The target is a Toprim domain-containing protein from the TACK group, or possibly one domain of it.

Target sequence: MVDEMHYEEFRKTLENLVAEAVEDVVVLVEGARDEKALRLAGVRAKIVYVSRFREAVEMMPRPRKIILLLDFDSEGMKTVKRVSRLLRQMGYEVDESYHRRLRVLKRFGITTVEALAKLLEV

Starting minibinder: SKEERIEKKNRLLSAGFPQIFELEKRGMSEEKLDEIRRRFQAAVIEGIEALERFVTDVYRKELAQ

Here is the predicted structure of the unmutated complex.
Amino acid sequence: MVDEMHYEEFRKTLENLVAEAVEDVVVLVEGARDEKALRLAGVRAKIVYVSRFREAVEMMPRPRKIILLLDFDSEGMKTVKRVSRLLRQMGYEVDESYHRRLRVLKRFGITTVEALAKLLEV
Amino acid sequence: SKEERIEKKNRLLSAGFPQIFELEKRGMSEEKLDEIRRRFQAAVIEGIEALERFVTDVYRKELAQ
Repeated sequence: MVDEMHYEEFRKTLENLVAEAVEDVVVLVEGARDEKALRLAGVRAKIVYVSRFREAVEMMPRPRKIILLLDFDSEGMKTVKRVSRLLRQMGYEVDESYHRRLRVLKRFGITTVEALAKLLEV
Repeated sequence: SKEERIEKKNRLLSAGFPQIFELEKRGMSEEKLDEIRRRFQAAVIEGIEALERFVTDVYRKELAQ
């Protein structure tokens, strides 16, 4: 029997991300490689980097929500918690659900958003 | 064709994830698994040809025993 992990299930989660991450949503990532990969995968949301997230979100119209999509290594998980807390204190709606659902991919070595987005790219 | 490349990539990804599960179930050490995991991610990023080499290599060297 194939293990609990199916590529098809994660592909559906990623497709839902692309469908939801549109112009009224902001996606927060670590850097330019993540942004490039997500754009190639079809994400149309505004993308901001963790290094400049406070200034970036304050300079734009308030989004419906901010999706955190940071790397799935230990530093990325710590950053999700810290950034989520700060954004919520600033009054933003924060979505950690994609990070939570996709971090199981770490078991297979998929630890970066760049690699995650490549699962969708042709 | 583009459609053939998409289908081939999906087949290779659908093979690669179970290979890693199977190695874990066979008791491969975490050190060796981490090396294979890093190779898988690198192959995913690099593209279809690297992914094919990864899937074939893991099958031949580790799973065909």

All structures and effects on binding described here are computed predictions, not measurements.

Rank the binder mutation Lys25Phe against the template, the best design so far: which binds more strongly?

Result: The template is predicted to bind far more strongly. Lys25, on the binder's first helix, only grazes the target's Met1. The variant cannot be placed reliably on the target, and so light a contact does not explain so large a loss.

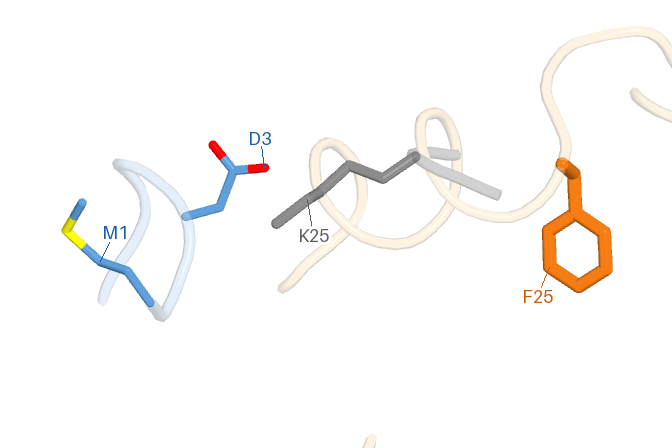
Lys25Phe overlaid on the template's pose near target Met1 and Asp3, with the old side chain gray, the new one orange and target residues blue. Only one of the repeated predictions is pictured each time, with dashes for its possible hydrogen bonds; the description keeps to bonds found in a majority of the models.

Is Glu24Ala an upgrade over the template?

Result: No, it is predicted to be a sideways move, and the template stays. Glu24 forms a salt bridge with the target's Arg107, while alanine makes no lasting contact. Binder Lys9 gains packing against target Leu119. The bridge seems dispensable, perhaps because water competes for such charges.

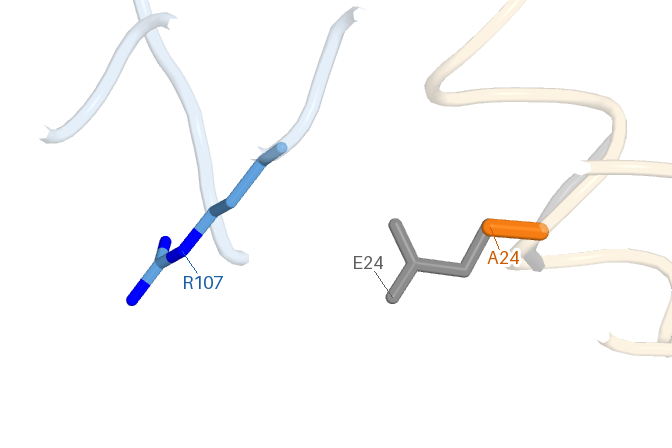
Glu24Ala beside target Arg107.

Does Lys2Asp/Ile6Phe/Lys9Leu/Val44Tyr gain or lose affinity?

Result: It loses predicted affinity and is dropped. In the template, Lys2 brushes the target's terminal Val122, Ile6 packs against it, and Lys9 hydrogen-bonds to the backbone of target Lys118 and Glu121. Val44, on the second helix, rests on target Leu119. Leucine cannot make those hydrogen bonds and tyrosine may be too bulky, but the variant's pose is uncertain and no mutation can be singled out.

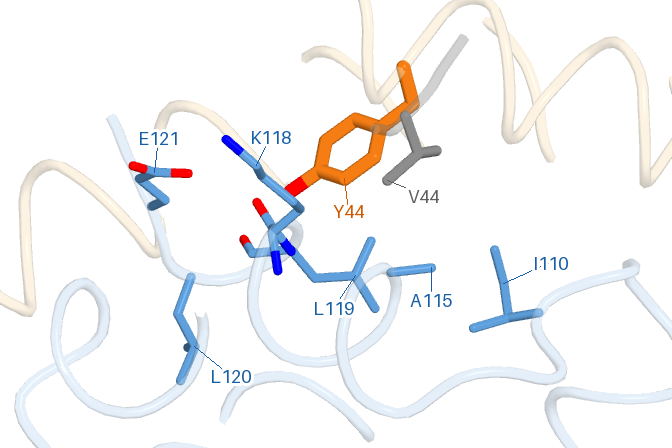
Val44Tyr overlaid on the template's pose near target Ile110, Ala115, Lys118 and Leu119.

Is Leu13Lys/Arg37Glu favourable or unfavourable for binding?

Result: Unfavourable, by prediction. Leu13 lies against the target's Tyr7 and Leu119, a greasy site for a charge. Arg37, on the second helix, hydrogen-bonds to the backbone of target Arg107 and packs along Arg107, Phe108 and Gly109. Glutamate cannot donate that bond. With no dependable pose, either mutation could be responsible.

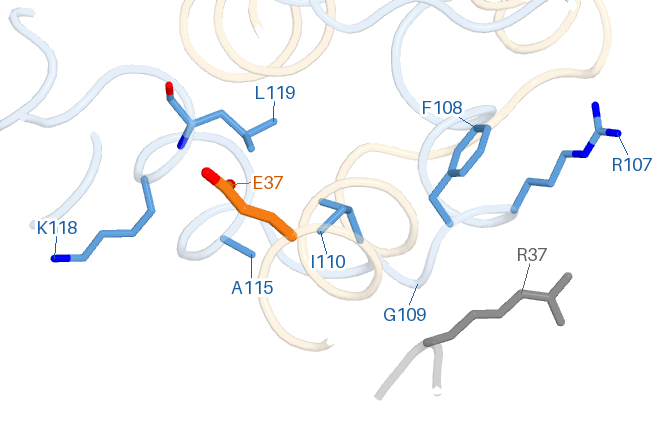
Arg37Glu overlaid on the template's pose near target Arg107, Phe108 and Gly109.

Is binding impaired by Arg37Tyr/Ile45Glu?

Result: Yes, predicted binding is impaired. Tyrosine may not reproduce Arg37's flexible reach to the target backbone, and glutamate puts a charge where Ile45 covers the target's Ala115. Both explanations are inferences, since the variant finds no clear placement.

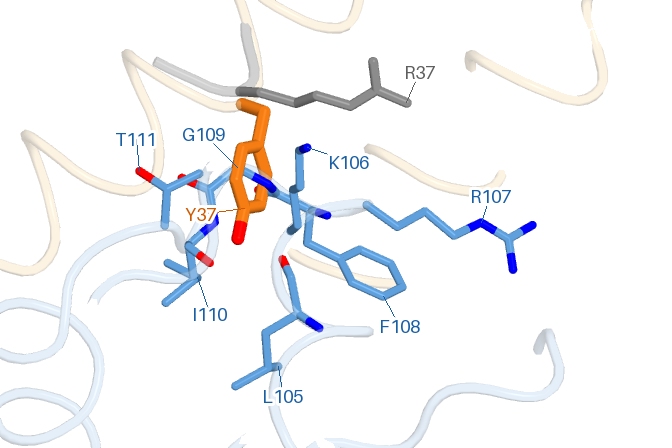
Arg37Tyr overlaid on the template's pose beside target residues Leu105 to Thr111.

Could you tell me whether Phe21His/Arg37Glu loses or gains affinity?

Result: It is expected to lose affinity. Phe21, on the first helix, packs against the target's Asp3 and Arg107, and histidine is smaller and more polar. The pose is again unresolved. Losing Arg37 is a recurring suspect, though it has not been changed alone.

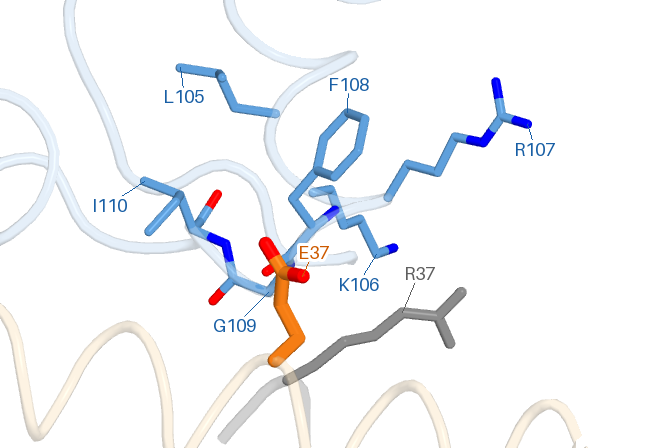
Arg37Glu overlaid on the template's pose beside target residues Leu105 to Ile110.

Which binds more strongly, Phe21Ile or the template?

Result: The variant is predicted to be stronger and becomes the template. Where phenylalanine lay against the target's charged Asp3 and Arg107, isoleucine packs on target Phe108. The branched side chain seems to fit this spot better than the ring.

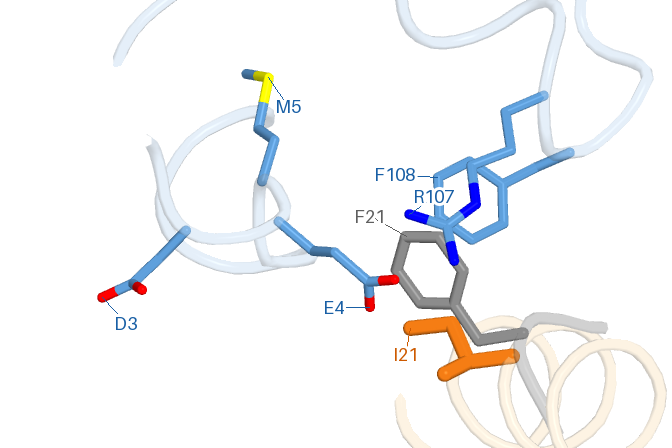
Phe21Ile near target Asp3, Arg107 and Phe108.

Is Ile21Glu an upgrade?

Result: No, it is a large predicted downgrade. A carboxylate replaces the hydrocarbon that touches the target's Phe108, and no trustworthy pose emerges. In this setting, glutamate apparently cannot repay the cost of shedding its water.

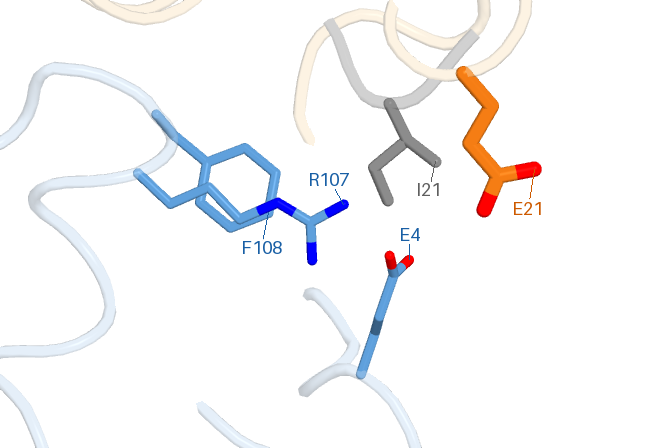
Ile21Glu overlaid on the template's pose near target Glu4, Arg107 and Phe108.

Tell me whether Glu24Gln/Arg37Lys/Phe40Leu/Ile45Glu gains or loses affinity.

Result: It loses affinity in the model. In the template, Glu24 and Arg37 engage the target's Arg107, Phe40 on the second helix covers target Phe108 and Ile110, and Ile45 meets target Glu114 and Ala115. Glu24 was dispensable earlier, so suspicion falls on the shorter side chains at 37 and 40, or on placing Glu45 beside another acid. The variant's placement is too uncertain to decide.

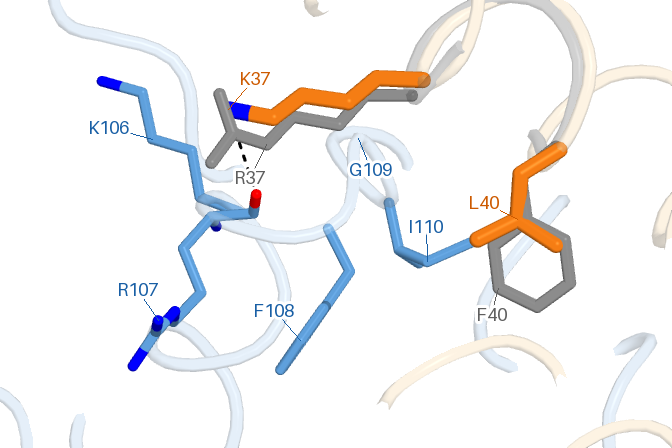
Arg37Lys and Phe40Leu near target Arg107, Phe108, Gly109 and Ile110.

State whether Leu13Pro is favourable or unfavourable.

Result: Strongly unfavourable, as predicted by the model, and without a settled pose. Proline lacks the backbone NH that a helix needs. It probably distorts the first helix while also giving up leucine's packing on the target's Tyr7 and Leu119.

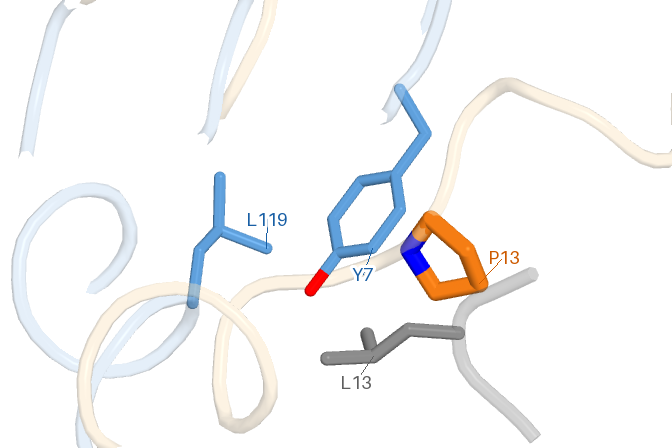
Leu13Pro overlaid on the template's pose near target Tyr7 and Leu119.

Does Phe17Met/Gln41Lys impair binding?

Result: Not at all; predicted binding is enhanced, and this becomes the template. On the first helix, Phe17 touched the target's Tyr7, Phe10, Leu105, Phe108 and Leu119, whereas methionine keeps Tyr7 and Phe108. On the second, Lys41 still packs on target Gly109 and Ala115 but gives up glutamine's contact with Ile110 and hydrogen bonds to Thr111 and Thr112. Binder Val44 now reaches target Ile110. These mostly reduced contacts do not explain the gain, and neither mutation can claim it alone.

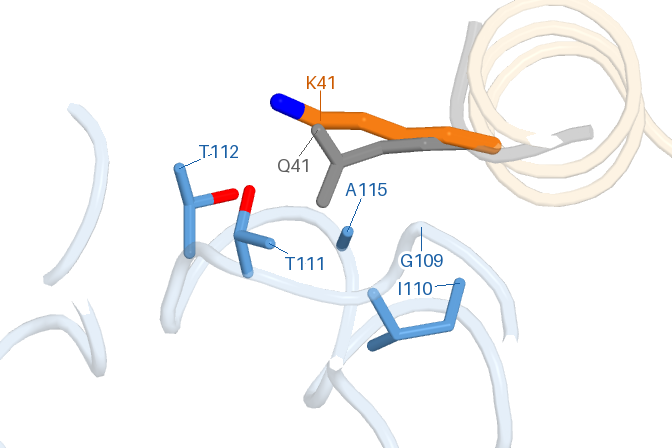
Gln41Lys near target Gly109, Thr111, Thr112 and Ala115.

Could you say whether Asn10Trp/Ile21Glu loses or gains affinity?

Result: It loses a great deal of predicted affinity. On the first helix, Asn10 touched the target's Tyr7 and Arg11, while tryptophan meets Tyr7, Phe10 and Leu119. The binder shifts, and Glu21 holds none of isoleucine's contacts with target Val2, Arg107 and Phe108. Binder Leu13 and Met17 leave target Tyr7, and Lys41 leaves target Gly109. The new packing seems to come at the expense of the existing fit.

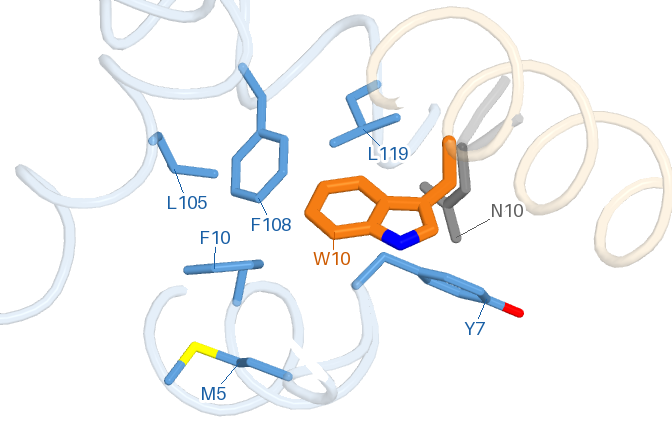
Asn10Trp, with the old binder overlaid on the new pose, near target Tyr7, Phe10 and Leu119.

How does Pro18Met rank against the template?

Result: They look equivalent in predicted binding, so the template stays. Pro18, on the first helix, has no regular partner, and methionine merely skims the target's Asp3. Binder Lys9 loses its packing on target Leu119, to little apparent effect.

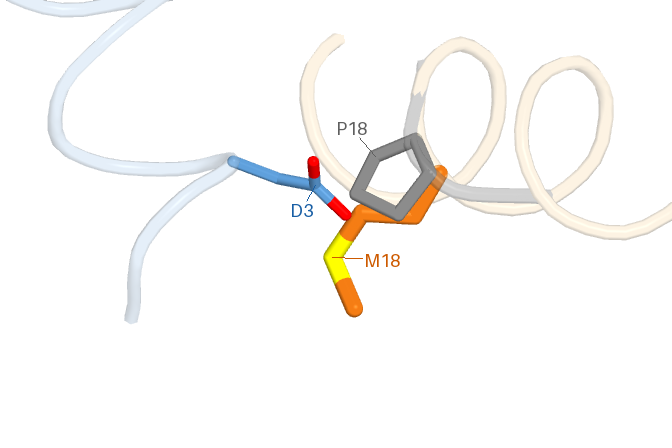
Pro18Met beside target Asp3.

Is Ile21Glu alone an upgrade on the present template?

Result: No, it is a predicted downgrade. This time glutamate packs on the target's Arg107 and Phe108 and forms a salt bridge with Arg107, but loses isoleucine's contact with target Val2. The bridge alone appears to be insufficient compensation.

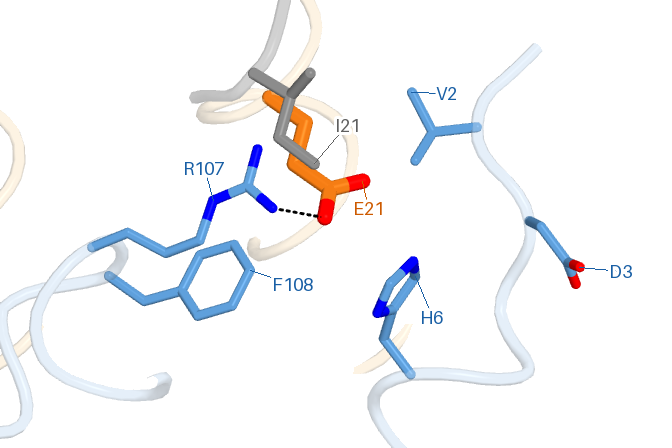
Ile21Glu near target Val2, Arg107 and Phe108.

Does Lys9Arg/Leu13Phe/Pro18Met/Ile21Glu gain or lose affinity?

Result: It gains predicted affinity and becomes the template. Arg9 keeps lysine's hydrogen bonds to the backbone of the target's Lys118 and Glu121 and adds one to the backbone of Leu119. Phe13 retains target Tyr7 and Leu119 and extends to Ile110, while Met18 just brushes target Val2. Glu21 leaves Phe108 but now combines the Arg107 salt bridge with hydrogen bonds to the backbone of target Met1 and Val2.

On the second helix, Lys41 trades target Gly109 for Thr112, Val44 leaves target Ile110, and Ile45 picks up target Glu114. Glutamate may be acceptable here because it has more polar partners, or the other mutations may outweigh its cost.

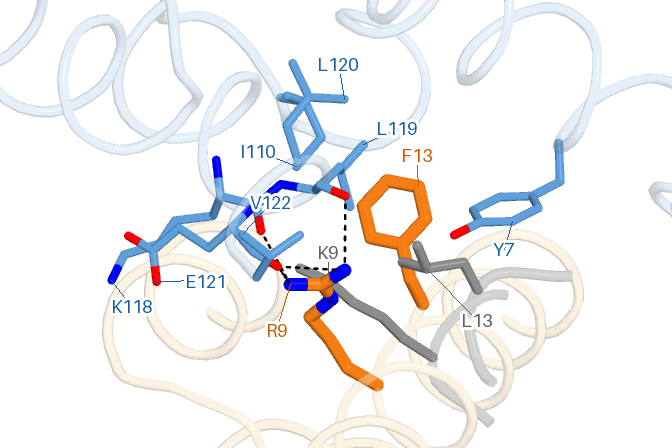
Lys9Arg and Leu13Phe near target Tyr7, Ile110, Lys118, Leu119 and Glu121.

Is Ser14Val favourable or unfavourable?

Result: Favourable in the prediction, and it is carried forward. Serine, on the first helix, scarcely reaches the target's Tyr7, whereas valine packs against it. The backbone of binder Ile45 also gains a hydrogen bond to target Lys118. A small hydrophobic branch plausibly fills the space beside the tyrosine.

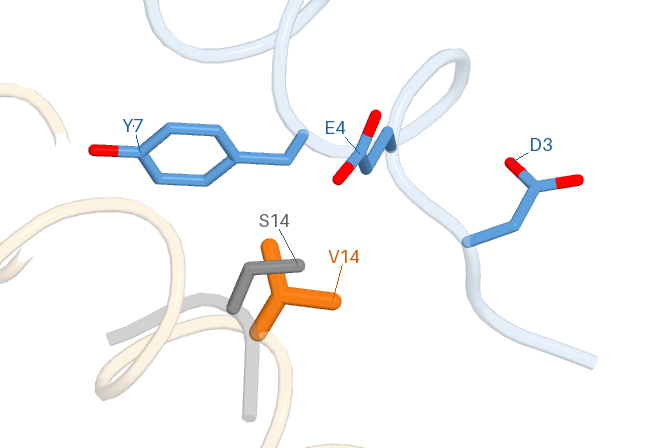
Ser14Val near target Asp3, Glu4 and Tyr7.

Is binding impaired by Phe13Leu/Val14Phe?

Result: Yes, predicted binding is severely impaired. Leu13 keeps the target's Leu119 but loses Tyr7 and Ile110. Phe14 lies against target Val2, Asp3 and Glu4 instead of Tyr7. Binder Val44 regains target Ile110, but Asn10 leaves target Tyr7, Lys2 leaves target Val122, and Ile45 loses its hydrogen bond. Moving the bulk from 13 to 14 seems to loosen the grip on Tyr7.

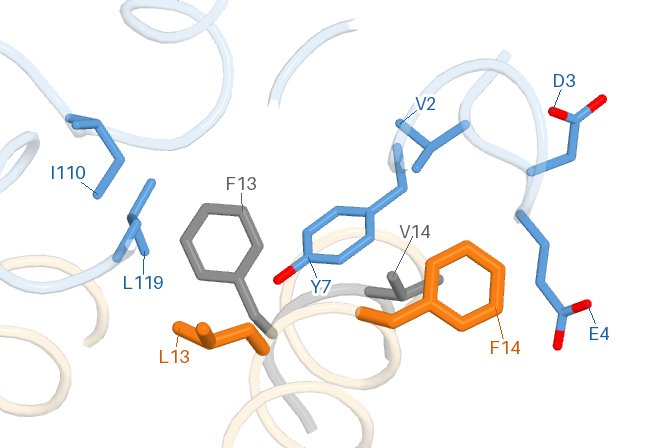
Phe13Leu and Val14Phe near target Asp3, Glu4, Tyr7, Ile110 and Leu119.

Would you tell me whether Ile6Arg/Asn10Trp loses or gains affinity?

Result: It gains predicted affinity and becomes the template. Arg6 exchanges isoleucine's packing on the target's Val122 for a salt bridge with Glu15, although it sits near the like-charged Arg11. Binder Glu7 now pairs with that arginine. Trp10 gives up asparagine's hydrogen bond to target Tyr7 but packs across Tyr7, Phe10 and Arg11.

Binder Phe13 leaves target Tyr7 as Met18 reaches it, and Glu21 swaps its hydrogen bond to target Met1 for one to Tyr7. Tryptophan belonged to a much weaker variant earlier, so its value may depend on its neighbours.

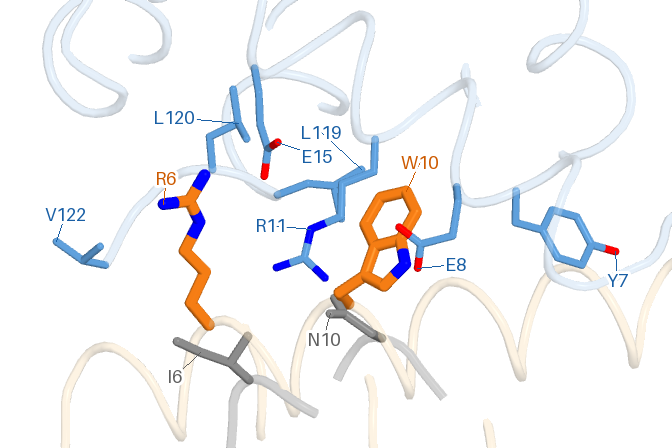
Ile6Arg and Asn10Trp near target Tyr7, Arg11, Glu15 and Val122.

Rank Val44Leu against the template: which binds more strongly?

Result: Neither; their predicted binding is similar, and valine stays. Leucine keeps the target's Ala115 and Leu119 and adds Lys118, while binder Trp10 reaches target Leu119. The extra packing brings no evident benefit.

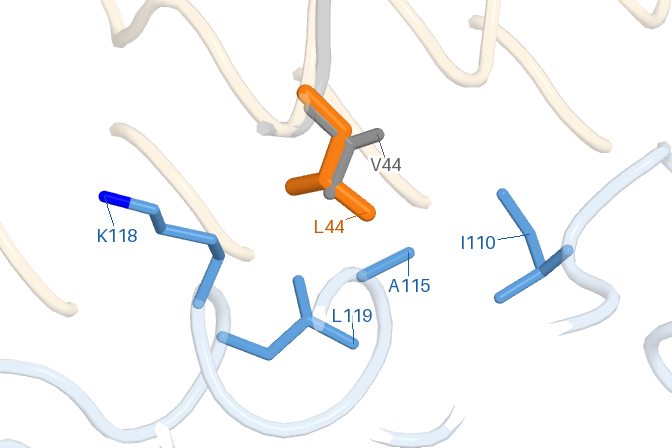
Val44Leu near target Ala115, Lys118 and Leu119.

The best design overall is the Ile6Arg/Asn10Trp variant, which also carries Arg9, Phe13, Val14, Met17, Met18, Glu21 and Lys41. It has a confidently modelled interface and is predicted to bind far better than the start.

Final sequence: SKEERREKRWRLFVAGMMQIEELEKRGMSEEKLDEIRRRFKAAVIEGIEALERFVTDVYRKELAQ

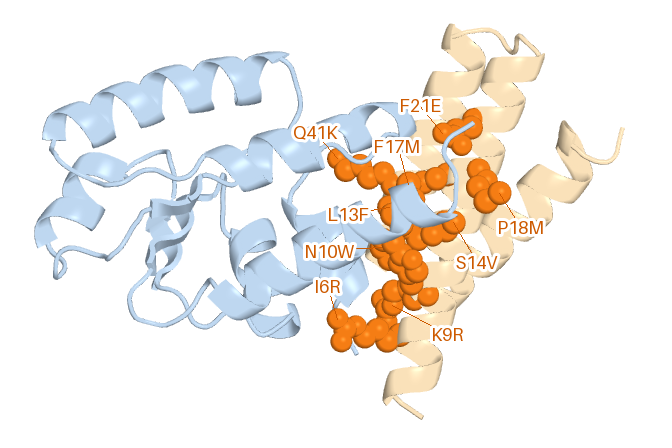
The final complex, with the target pale blue, the binder pale orange and side chains that differ from the start as orange spheres.

For this target, the predictions favour hydrophobic cover over Tyr7, Phe108, Ile110 and Leu119. Binder Trp10, small Val14, Met17 and Met18 surround the tyrosine, Ile20 and Phe40 meet Phe108, and Phe13 spans Ile110 and Leu119. Valine or leucine at 44 and isoleucine at 45 cover target Ala115.

Around that core, they favour long hydrogen-bond donors that reach the target's backbone, as binder Arg9 and Arg37 do, with Arg6 and Glu7 pairing with target Glu15 and Arg11. Position 21 suits isoleucine, with glutamate appearing in improved designs only alongside other mutations and with hydrogen-bond partners beyond Arg107. The salt bridge from Glu24 looks optional.

The predictions argue against proline at 13 and phenylalanine at 25. On the weaker evidence of combined mutations, they also discourage a charge at 13 or 45, a large ring at 14 or 44, and replacing Arg37.